# Changing a helical minibinder against a Treponema DUF4469 protein

The surface this binder covers is a patch of beta strands and adjoining loops, where nonpolar side chains lie among charged ones. It belongs to a DUF4469 domain-containing protein from an unclassified Treponema. The binder, 63 residues long, lays two helices across it.

Target sequence: MARTTGRNTRTDRRISLSASTPSASLAVRSVRTDAENRAGVGDYIRILGRDLHFEPEDARCGVFFVDGSAARSPEYEVVTNEVVVARVPAGLSAGPYLLRLRRSGGEGGYHELGASSVFIVE

Starting binder: VSDYEELREWLRREFREIRRLFRRAKRADGASPEERRRLWRELMEAFRRLEREYIERLERLRQ

Folding the sequences together gives this model.
């Protein structure tokens, strides 16, 4: 089992009434430039988090660039519970996107995780 | 027509606004630091609200 159930546990801070928000747990950077939350078409991005593992062969799972449509990353170099390295699809227009990671929920459904900031395709 | 298709149409409309805010924030790269900061904050707030609503709608579709 490669899944890790990680929540940030230094939450003695009472401010996190929405502490279980999945979108707050992903860190995304360009492999080429190290820029946060932005990368060019065809570049690889590195996603850090917890419980990230998905089956790349399952087309419903993966890294998606979402703006009303959903474009799935076509290639994955690394897929673990802590690290995903995925390619930005070649056909995307430059601009802002929701970056979503979809993985199996174990009940025939799926879970989505995301970065806490807009993702910019350049 | 599915509930997922309705969600996509809603998201498409919301992203028109996100793109508008993004372009405004980009054009302000040469503006005062205060104006630039305000526009980027406006974009981020709108984006976070959109993301929350998106997740909520998705969760309803999962049953």
């Amino acid at each position: 089992m490669a899944r890790t159930t990680g929540r940030n546990t230094r939450t003695d801070r009472r401010i996190s009434l929405s502490a279980s928000t999945p979108s707050a747990s992903l860190a995304v950077r360009s492999v080429r430039t190290d820029a946060e939350n932005r990368a060019g078409v065809g570049d690889y991005i590195r996603i850090l988090g917890r419980d990230l593992h998905f089956e790349p062969e399952d087309a419903r799972c993966g890294v998606f660039f979402v703006d009303g449509s959903a474009a799935r990353s076509p290639e994955y170099e690394v897929v673990t519970n802590e690290v995903v390295v995925a390619r930005v699809p070649a056909g995307l227009s430059a601009g802002p996107y929701l970056l979503r990671l979809r993985r199996s929920g174990g009940e025939g459904g799926y879970h989505e995780l995301g970065a806490s900031s807009v993702f910019i395709v350049e | 027509v599915s509930d997922y298709e309705e969600l996509r149409e809603w998201l498409r409309r919301e992203f028109r606004e996100i793109r508008r805010l993004f372009r405004r924030a980009k054009r302000a790269d040469g503006a005062s630091p205060e104006e630039r900061r305000r526009l980027w904050r406006e974009l981020m707030e709108a984006f976070r609200r959109l993301e929350r609503e998106y997740i909520e709608r998705l969760e309803r579709l999962r049953q």

All structures and binding effects described here are computed, and none is measured. Each design is made from the best design so far and compared with it.

## Leu43Trp and Tyr54Phe

Both changes are in the binder's helix 2. Leu43 has no lasting contact with the target, while Tyr54 rests against target Leu98 and Arg100. The pair is predicted to be strongly deleterious, and no reliable binding mode emerges. The bulky tryptophan, the missing hydroxyl or both could be responsible.

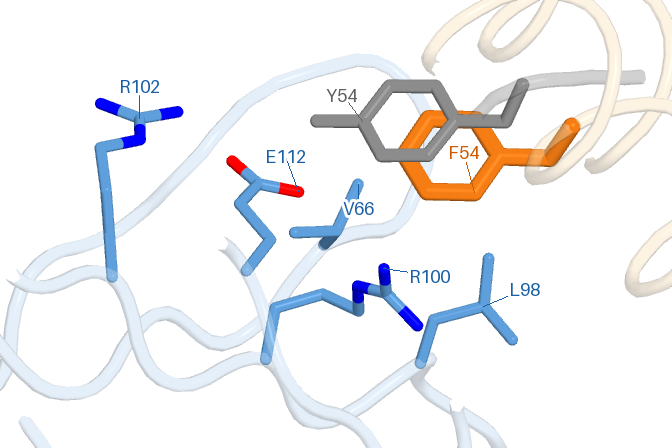
Tyr54Phe near target Leu98, Arg100 and Glu112, with the old side chain gray, the new one orange and target residues blue. Here and below, any dashes link polar atoms that lie close in one sampled model; the text follows the consensus of the predictions, so the two can differ.

## Phe15His

Binder Phe15, in helix 1, lies against target Asp67, Tyr97 and Leu98. With histidine here, the design ranks far lower. The new ring hydrogen-bonds to the backbone of target Pro96 but loses Leu98, and the binder shifts. A polar bond seems to be poor compensation for nonpolar packing at this site.

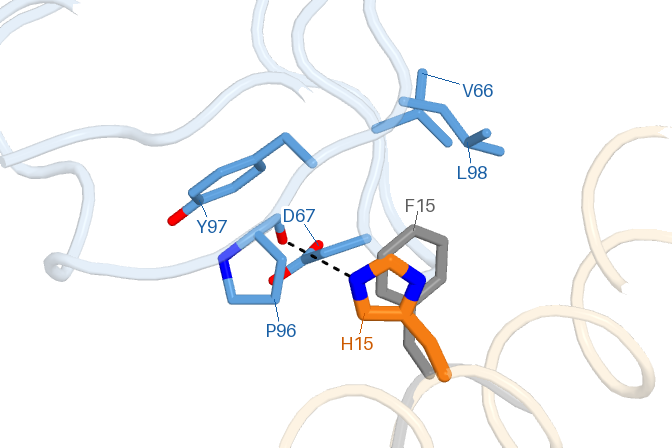
Phe15His with target Asp67, Pro96, Tyr97 and Leu98.

## Leu58Lys

Late in helix 2, binder Leu58 only grazes target Glu112. Lysine is favored by the calculation. It forms a salt bridge with Glu112, despite the like charge of target Arg102 nearby, and the binder adjusts its position. A charged side chain probably suits this polar edge better than leucine does. Lys58 is carried forward in the new best design so far.

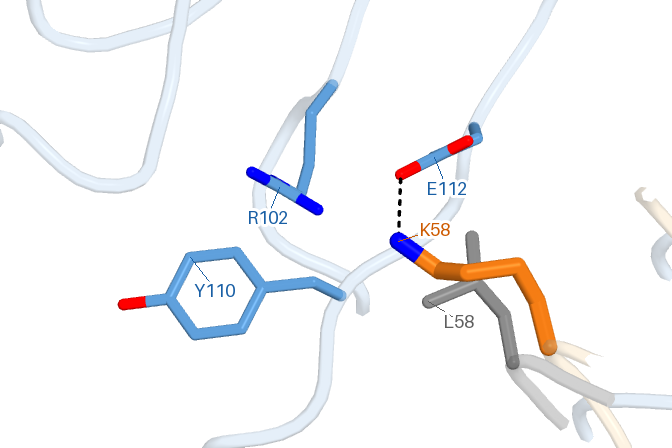
Leu58Lys with target Arg102, Tyr110 and Glu112.

## Leu11Gly

Binder Leu11, in helix 1, sits against Gly68 in a target loop. The glycine design is predicted to bind much more weakly. Gly11 hardly reaches Gly68, so lost packing is a likely cause, and glycine's flexibility may also destabilize the helix.

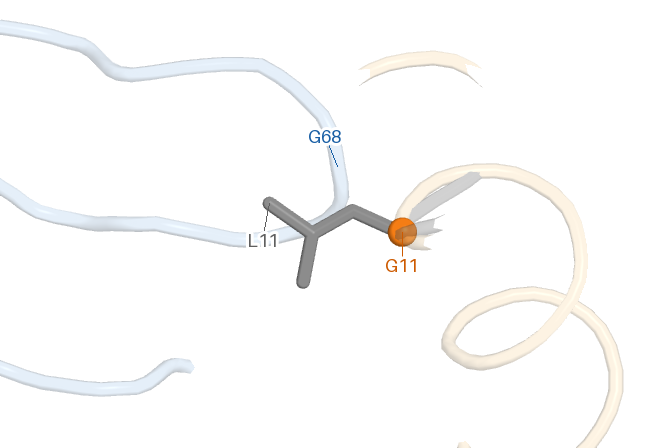
Leu11Gly beside target Gly68, with the old binder laid onto the new pose.

## Arg12Glu and Lys58Glu

Two binder charges are reversed: Arg12, which touches target Gly68, and Lys58, which pairs with target Glu112. Together the changes are predicted to be neutral, and neither is kept. Glu12 still touches Gly68. The binder shifts, and Glu58 bridges to target Arg100 while lying near the like charge of Glu112; binder Glu51 loses its own bridge to Arg100. This mixed edge apparently offers a partner to either charge.

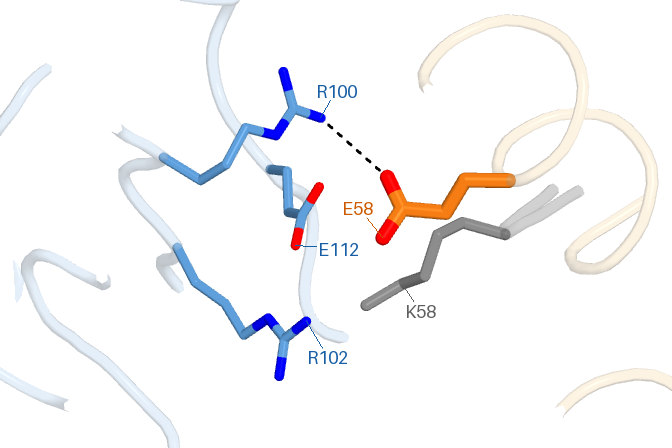
Lys58Glu with target Arg100, Arg102 and Glu112.

## Leu11Met and Glu59Asn

Binder Leu11 contacts target Gly68, whereas Glu59, in helix 2, has no regular partner. The design ranks about level and is set aside. Met11 leans on target Asp67 instead, Asn59 stays free, and binder Phe15 loses contact with target Val66. Methionine plausibly supplies the packing and helix support that glycine lacks.

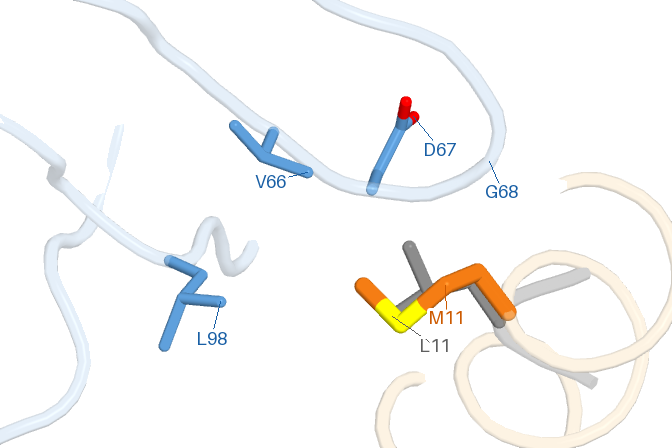
Leu11Met with target Val66, Asp67, Gly68 and Leu98.

## Phe15His and Phe47Trp

Binder Phe15 covers target Val66, Asp67, Tyr97 and Leu98. From helix 2, Phe47 meets target Tyr97, Leu98, Ser117 and Val118. The calculation strongly disfavors changing the two, and it finds no dependable arrangement for the complex. His15 alone is already costly in the starting binder, so little can be concluded about Trp47.

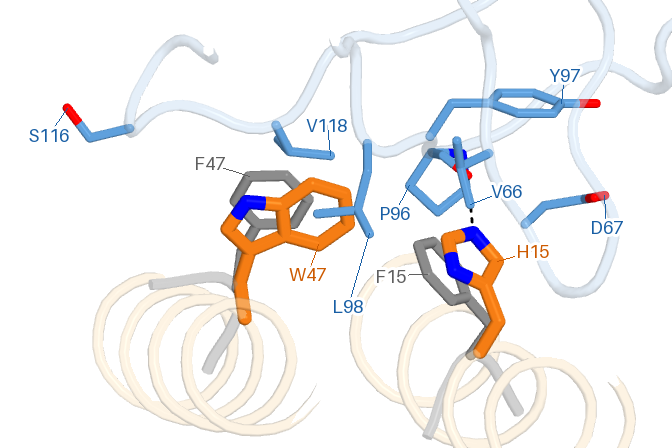
Phe15His and Phe47Trp with target Asp67, Tyr97, Leu98 and Val118.

## Glu51Asp and Glu59Asn

In helix 2, binder Glu51 touches target Leu98 and forms a salt bridge with Arg100, while Glu59 has no stable contact. Predicted binding is essentially unchanged, so the pair is not adopted. The shorter Asp51 preserves both interactions, which may explain the tolerance. Asn59 brushes target Ala19 and Ser20, and binder Ile55 loses contact with Arg100.

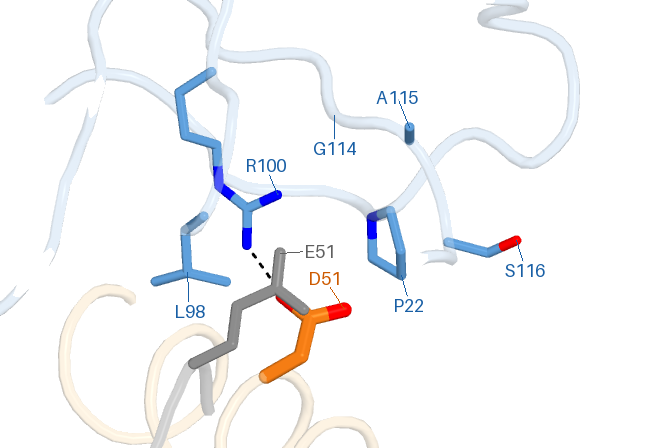
Glu51Asp with target Leu98, Arg100 and Ala115.

## Phe15Tyr and Arg19Tyr

These binder positions are a turn apart in helix 1. Phe15 lies on target Val66, Asp67, Tyr97 and Leu98; Arg19 pairs with Asp67 and rests on Pro96. The double tyrosine design ranks far lower, with no trustworthy placement on the target. It adds a hydroxyl at a largely nonpolar site and removes a salt-bridging charge, and either could contribute.

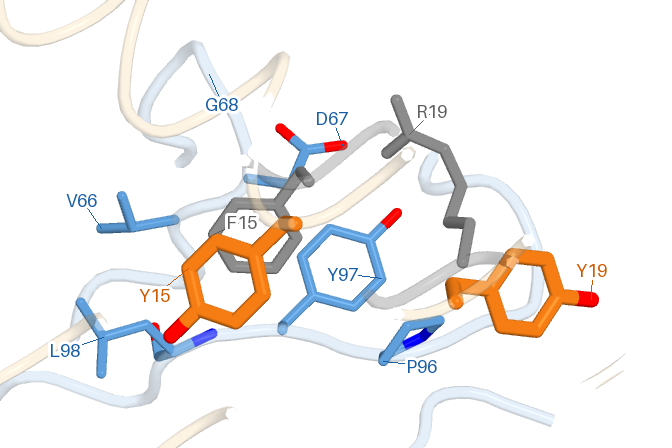
Phe15Tyr and Arg19Tyr near target Asp67, Pro96 and Tyr97, with the variant laid onto the earlier design's pose.

## Phe15Ser

Serine replaces the binder ring that spans target Val66, Asp67, Tyr97 and Leu98. The change is predicted to be highly deleterious, leaving the binding mode uncertain. A small polar side chain presumably cannot cover the surface that phenylalanine buries.

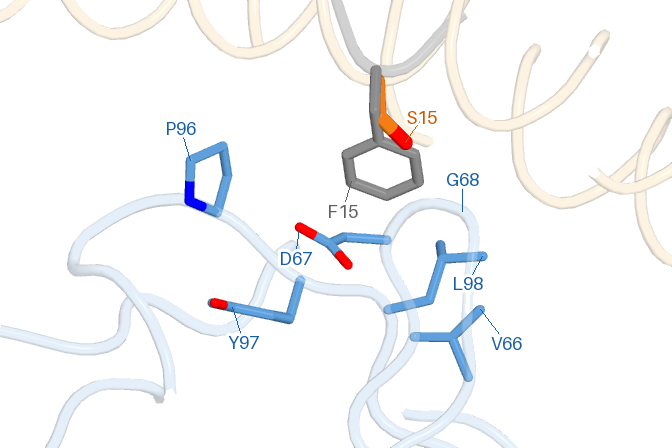
Phe15Ser with target Val66, Asp67, Tyr97 and Leu98.

## Arg19Glu

Binder Arg19 makes a salt bridge with target Asp67 and lies against Pro96. Reversing its charge is heavily disfavored by the calculation, and no convincing complex results. Glutamate would replace attraction to Asp67 with repulsion. Unlike position 58, this site seems to offer no alternative partner.

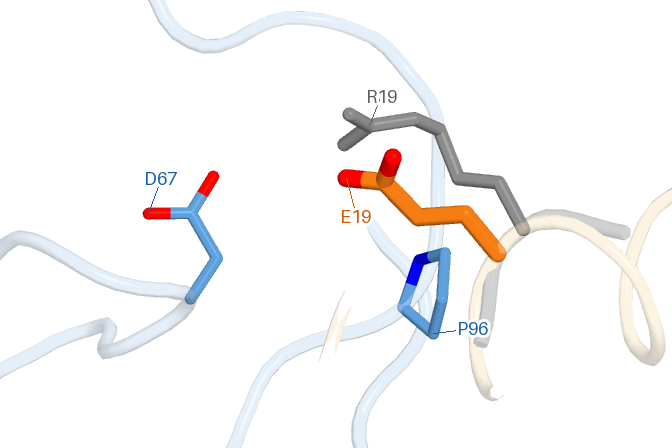
Arg19Glu with target Asp67 and Pro96.

## Asp29Glu and Leu43Phe

Neither binder residue has a persistent target contact: Asp29 is in the loop between the helices, and Leu43 is in helix 2. The resulting design is predicted to bind more tightly. Phe43 now reaches target Pro96 and Val118, while Glu29 remains free. The gain comes even though binder Phe47 loses target Ser117 and Glu51 loses its bridge to Arg100.

Extra nonpolar packing is a plausible reason, but neither change is tested alone. The earlier Trp43 design warns against assuming that any large ring will do. Both changes join Lys58 in the best design so far.

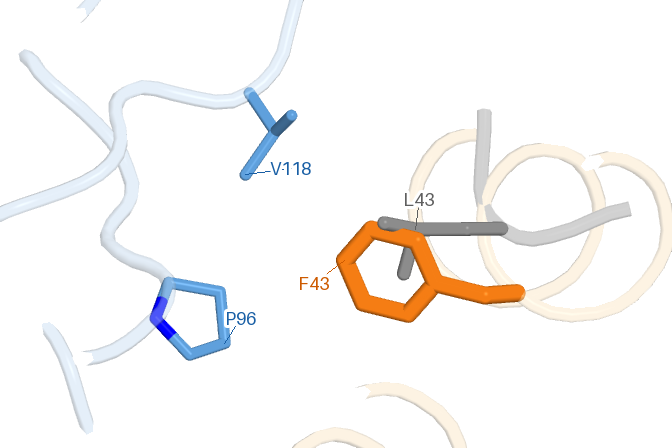
Leu43Phe with target Pro96 and Val118.

## Phe22Trp and Glu51Ser

Binder Phe22, in helix 1, covers target Gly95, Pro96 and Ile120, and Glu51 touches target Leu98. The calculation has no clear preference, so the changes are dropped. Trp22 keeps the old contacts and extends to target Ala94, suggesting room for a larger ring. Ser51 only skims Leu98. Binder Tyr54 loses its contact with target Arg100 and its hydrogen bond to Glu112, while Lys58 settles against Glu112.

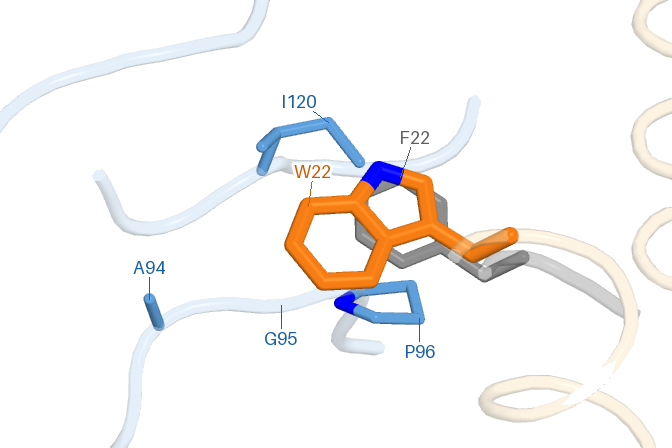
Phe22Trp with target Ala94, Gly95, Pro96 and Ile120.

## Glu51Ser

Here binder Glu51, which rests on target Leu98, is changed alone. Serine is predicted to be neutral and is not retained. It again makes only slight contact, with the same adjustments at binder Tyr54 and Lys58. Position 51 appears to contribute little, and the comparison implies that Trp22 is roughly neutral too.

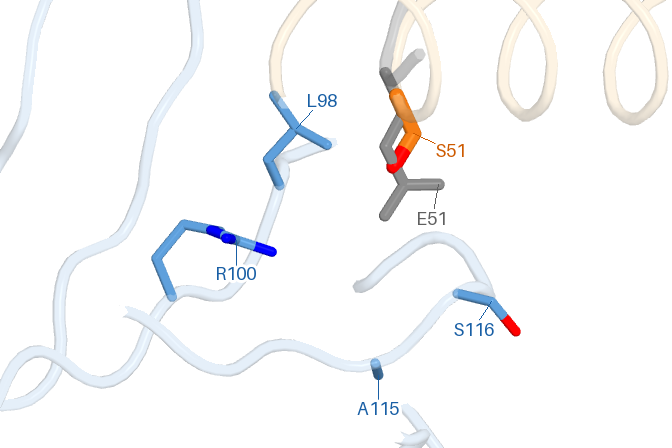
Glu51Ser with target Leu98, Arg100 and Ser116.

## Phe15Tyr

This change adds only a hydroxyl to the binder ring lying on target Val66, Asp67, Tyr97 and Leu98. The design ranks lower. Tyr15 touches Asp67 and Pro96 and hydrogen-bonds to the backbone of Pro96 and Tyr97, but gives up Val66 and Leu98. Binder Arg19 also loses Pro96, and Tyr54 its bond to target Glu112. As with histidine, polar bonds apparently fail to repay the lost packing.

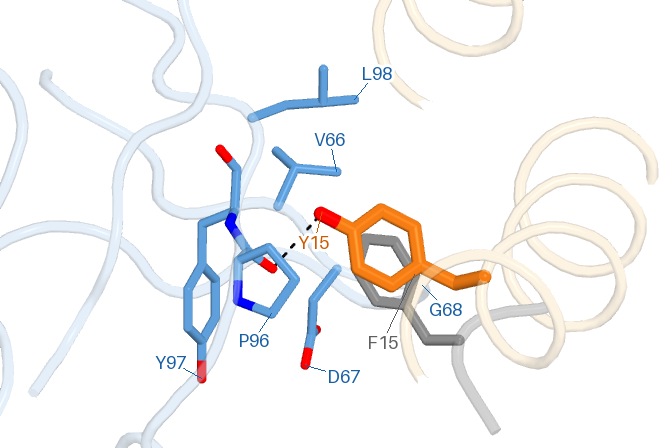
Phe15Tyr with target Val66, Asp67, Pro96, Tyr97 and Leu98.

## Phe15Met

A flexible, nonpolar chain replaces the binder ring over target Val66, Asp67, Tyr97 and Leu98. Weaker binding is predicted. Met15 contacts only Asp67 and Pro96. Binder Leu11 picks up Asp67 and Leu98, while Tyr54 loses target Arg100 and Glu112. The site likely needs phenylalanine's flat shape as well as its hydrophobicity.

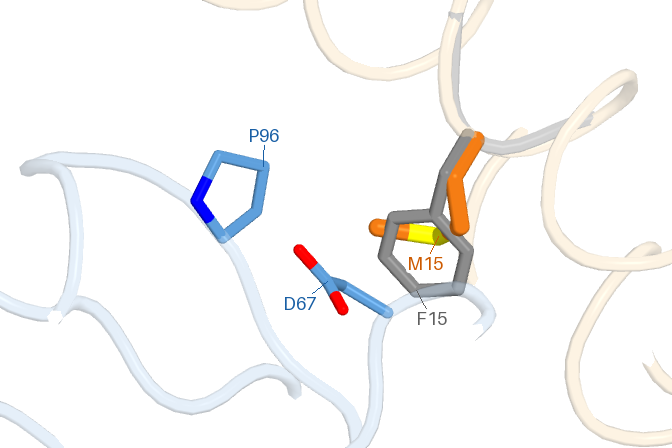
Phe15Met near target Asp67 and Pro96, with the old binder laid onto the new pose.

## Leu11Val and Glu51Gln

Binder Leu11 meets target Gly68, and Glu51 meets target Leu98. This design ranks about the same and is not taken forward. Both contacts survive, and Gln51 adds a hydrogen bond to the backbone of target Ala115. Binder Arg12 loses Gly68, however, and Tyr54 loses its bond to target Glu112. These small gains and losses may cancel.

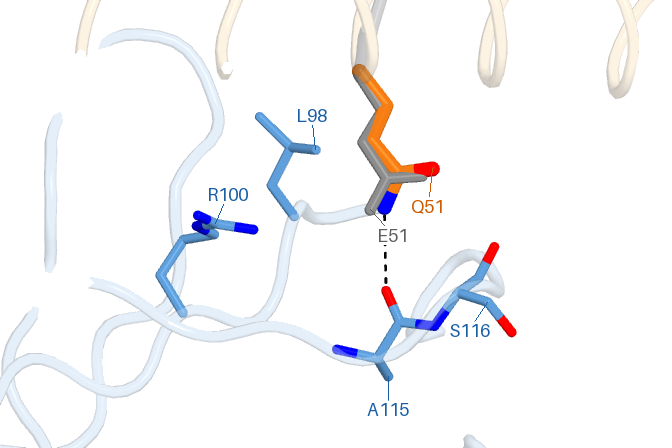
Glu51Gln with target Leu98, Arg100 and Ala115.

## Ile18Phe

In helix 1, binder Ile18 lies against target Pro96. Phenylalanine is predicted to be deleterious. It keeps Pro96 and reaches target Val118, and binder Leu11 and Phe47 gain target Val66 and Ser117, respectively. Yet Phe47 loses target Tyr97, and Glu51 loses Leu98. The ring may crowd a patch that binder Phe43 already occupies, disturbing its neighbors.

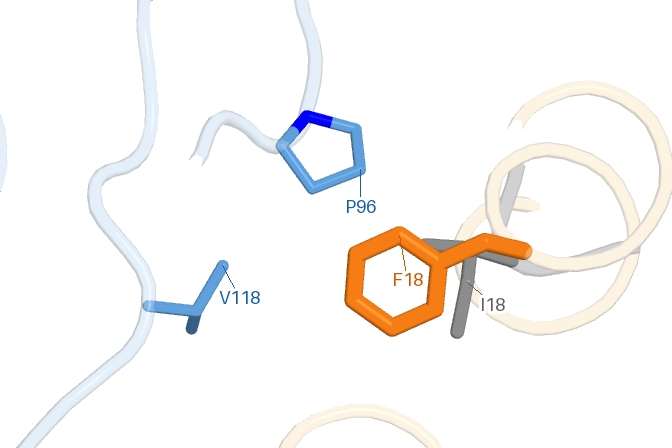
Ile18Phe with target Pro96 and Val118.

## What the target wants from a binder

The best design overall carries Asp29Glu, Leu43Phe and Leu58Lys. It ranks far higher than the starting binder, and its interface is predicted with confidence.

Final binder: VSDYEELREWLRREFREIRRLFRRAKRAEGASPEERRRLWREFMEAFRRLEREYIERKERLRQ

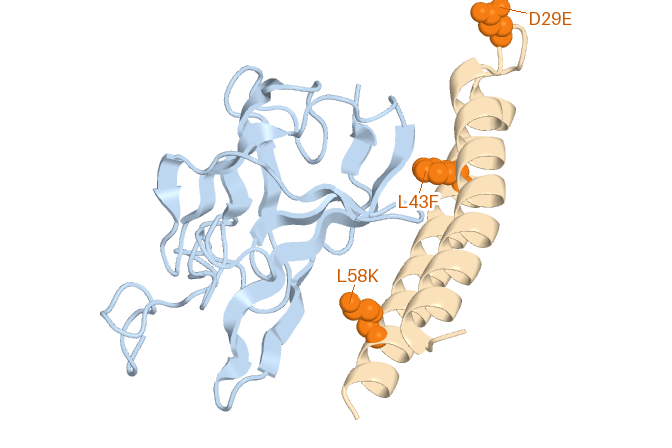
The whole final complex, with the target pale blue, the binder pale orange and side chains that differ from the start as orange spheres.

The predictions favor a nonpolar core over target Pro96, Tyr97, Leu98 and Val118. Binder position 15 calls for phenylalanine: histidine, serine, tyrosine and methionine all rank lower. Ile18 is preferred to a bulkier ring, and position 22 accepts phenylalanine or tryptophan. From helix 2, Phe43, Met44 and Phe47 complete the core, although none is changed in isolation.

Along the target's Asp67 and Gly68 loop, the calculation favors binder Arg19, which holds Asp67 through a salt bridge and a backbone hydrogen bond. Position 11 appears to need a nonpolar side chain, with leucine, methionine and valine all present in comparably ranked designs.

The charged edge around target Arg100 and Glu112 is more permissive. Binder Tyr54 and Ile55 lie against Arg100, and Arg62 bonds to the backbone of target Tyr110. Lysine is favored over leucine at binder position 58, glutamate there is tolerated alongside Glu12, and position 51 accepts several polar residues.

The predictions argue against glycine at binder position 11, a negative charge at 19, extra bulk at 18, the combination of Trp43 and Phe54, and trading the packing of Phe15 for hydrogen bonds.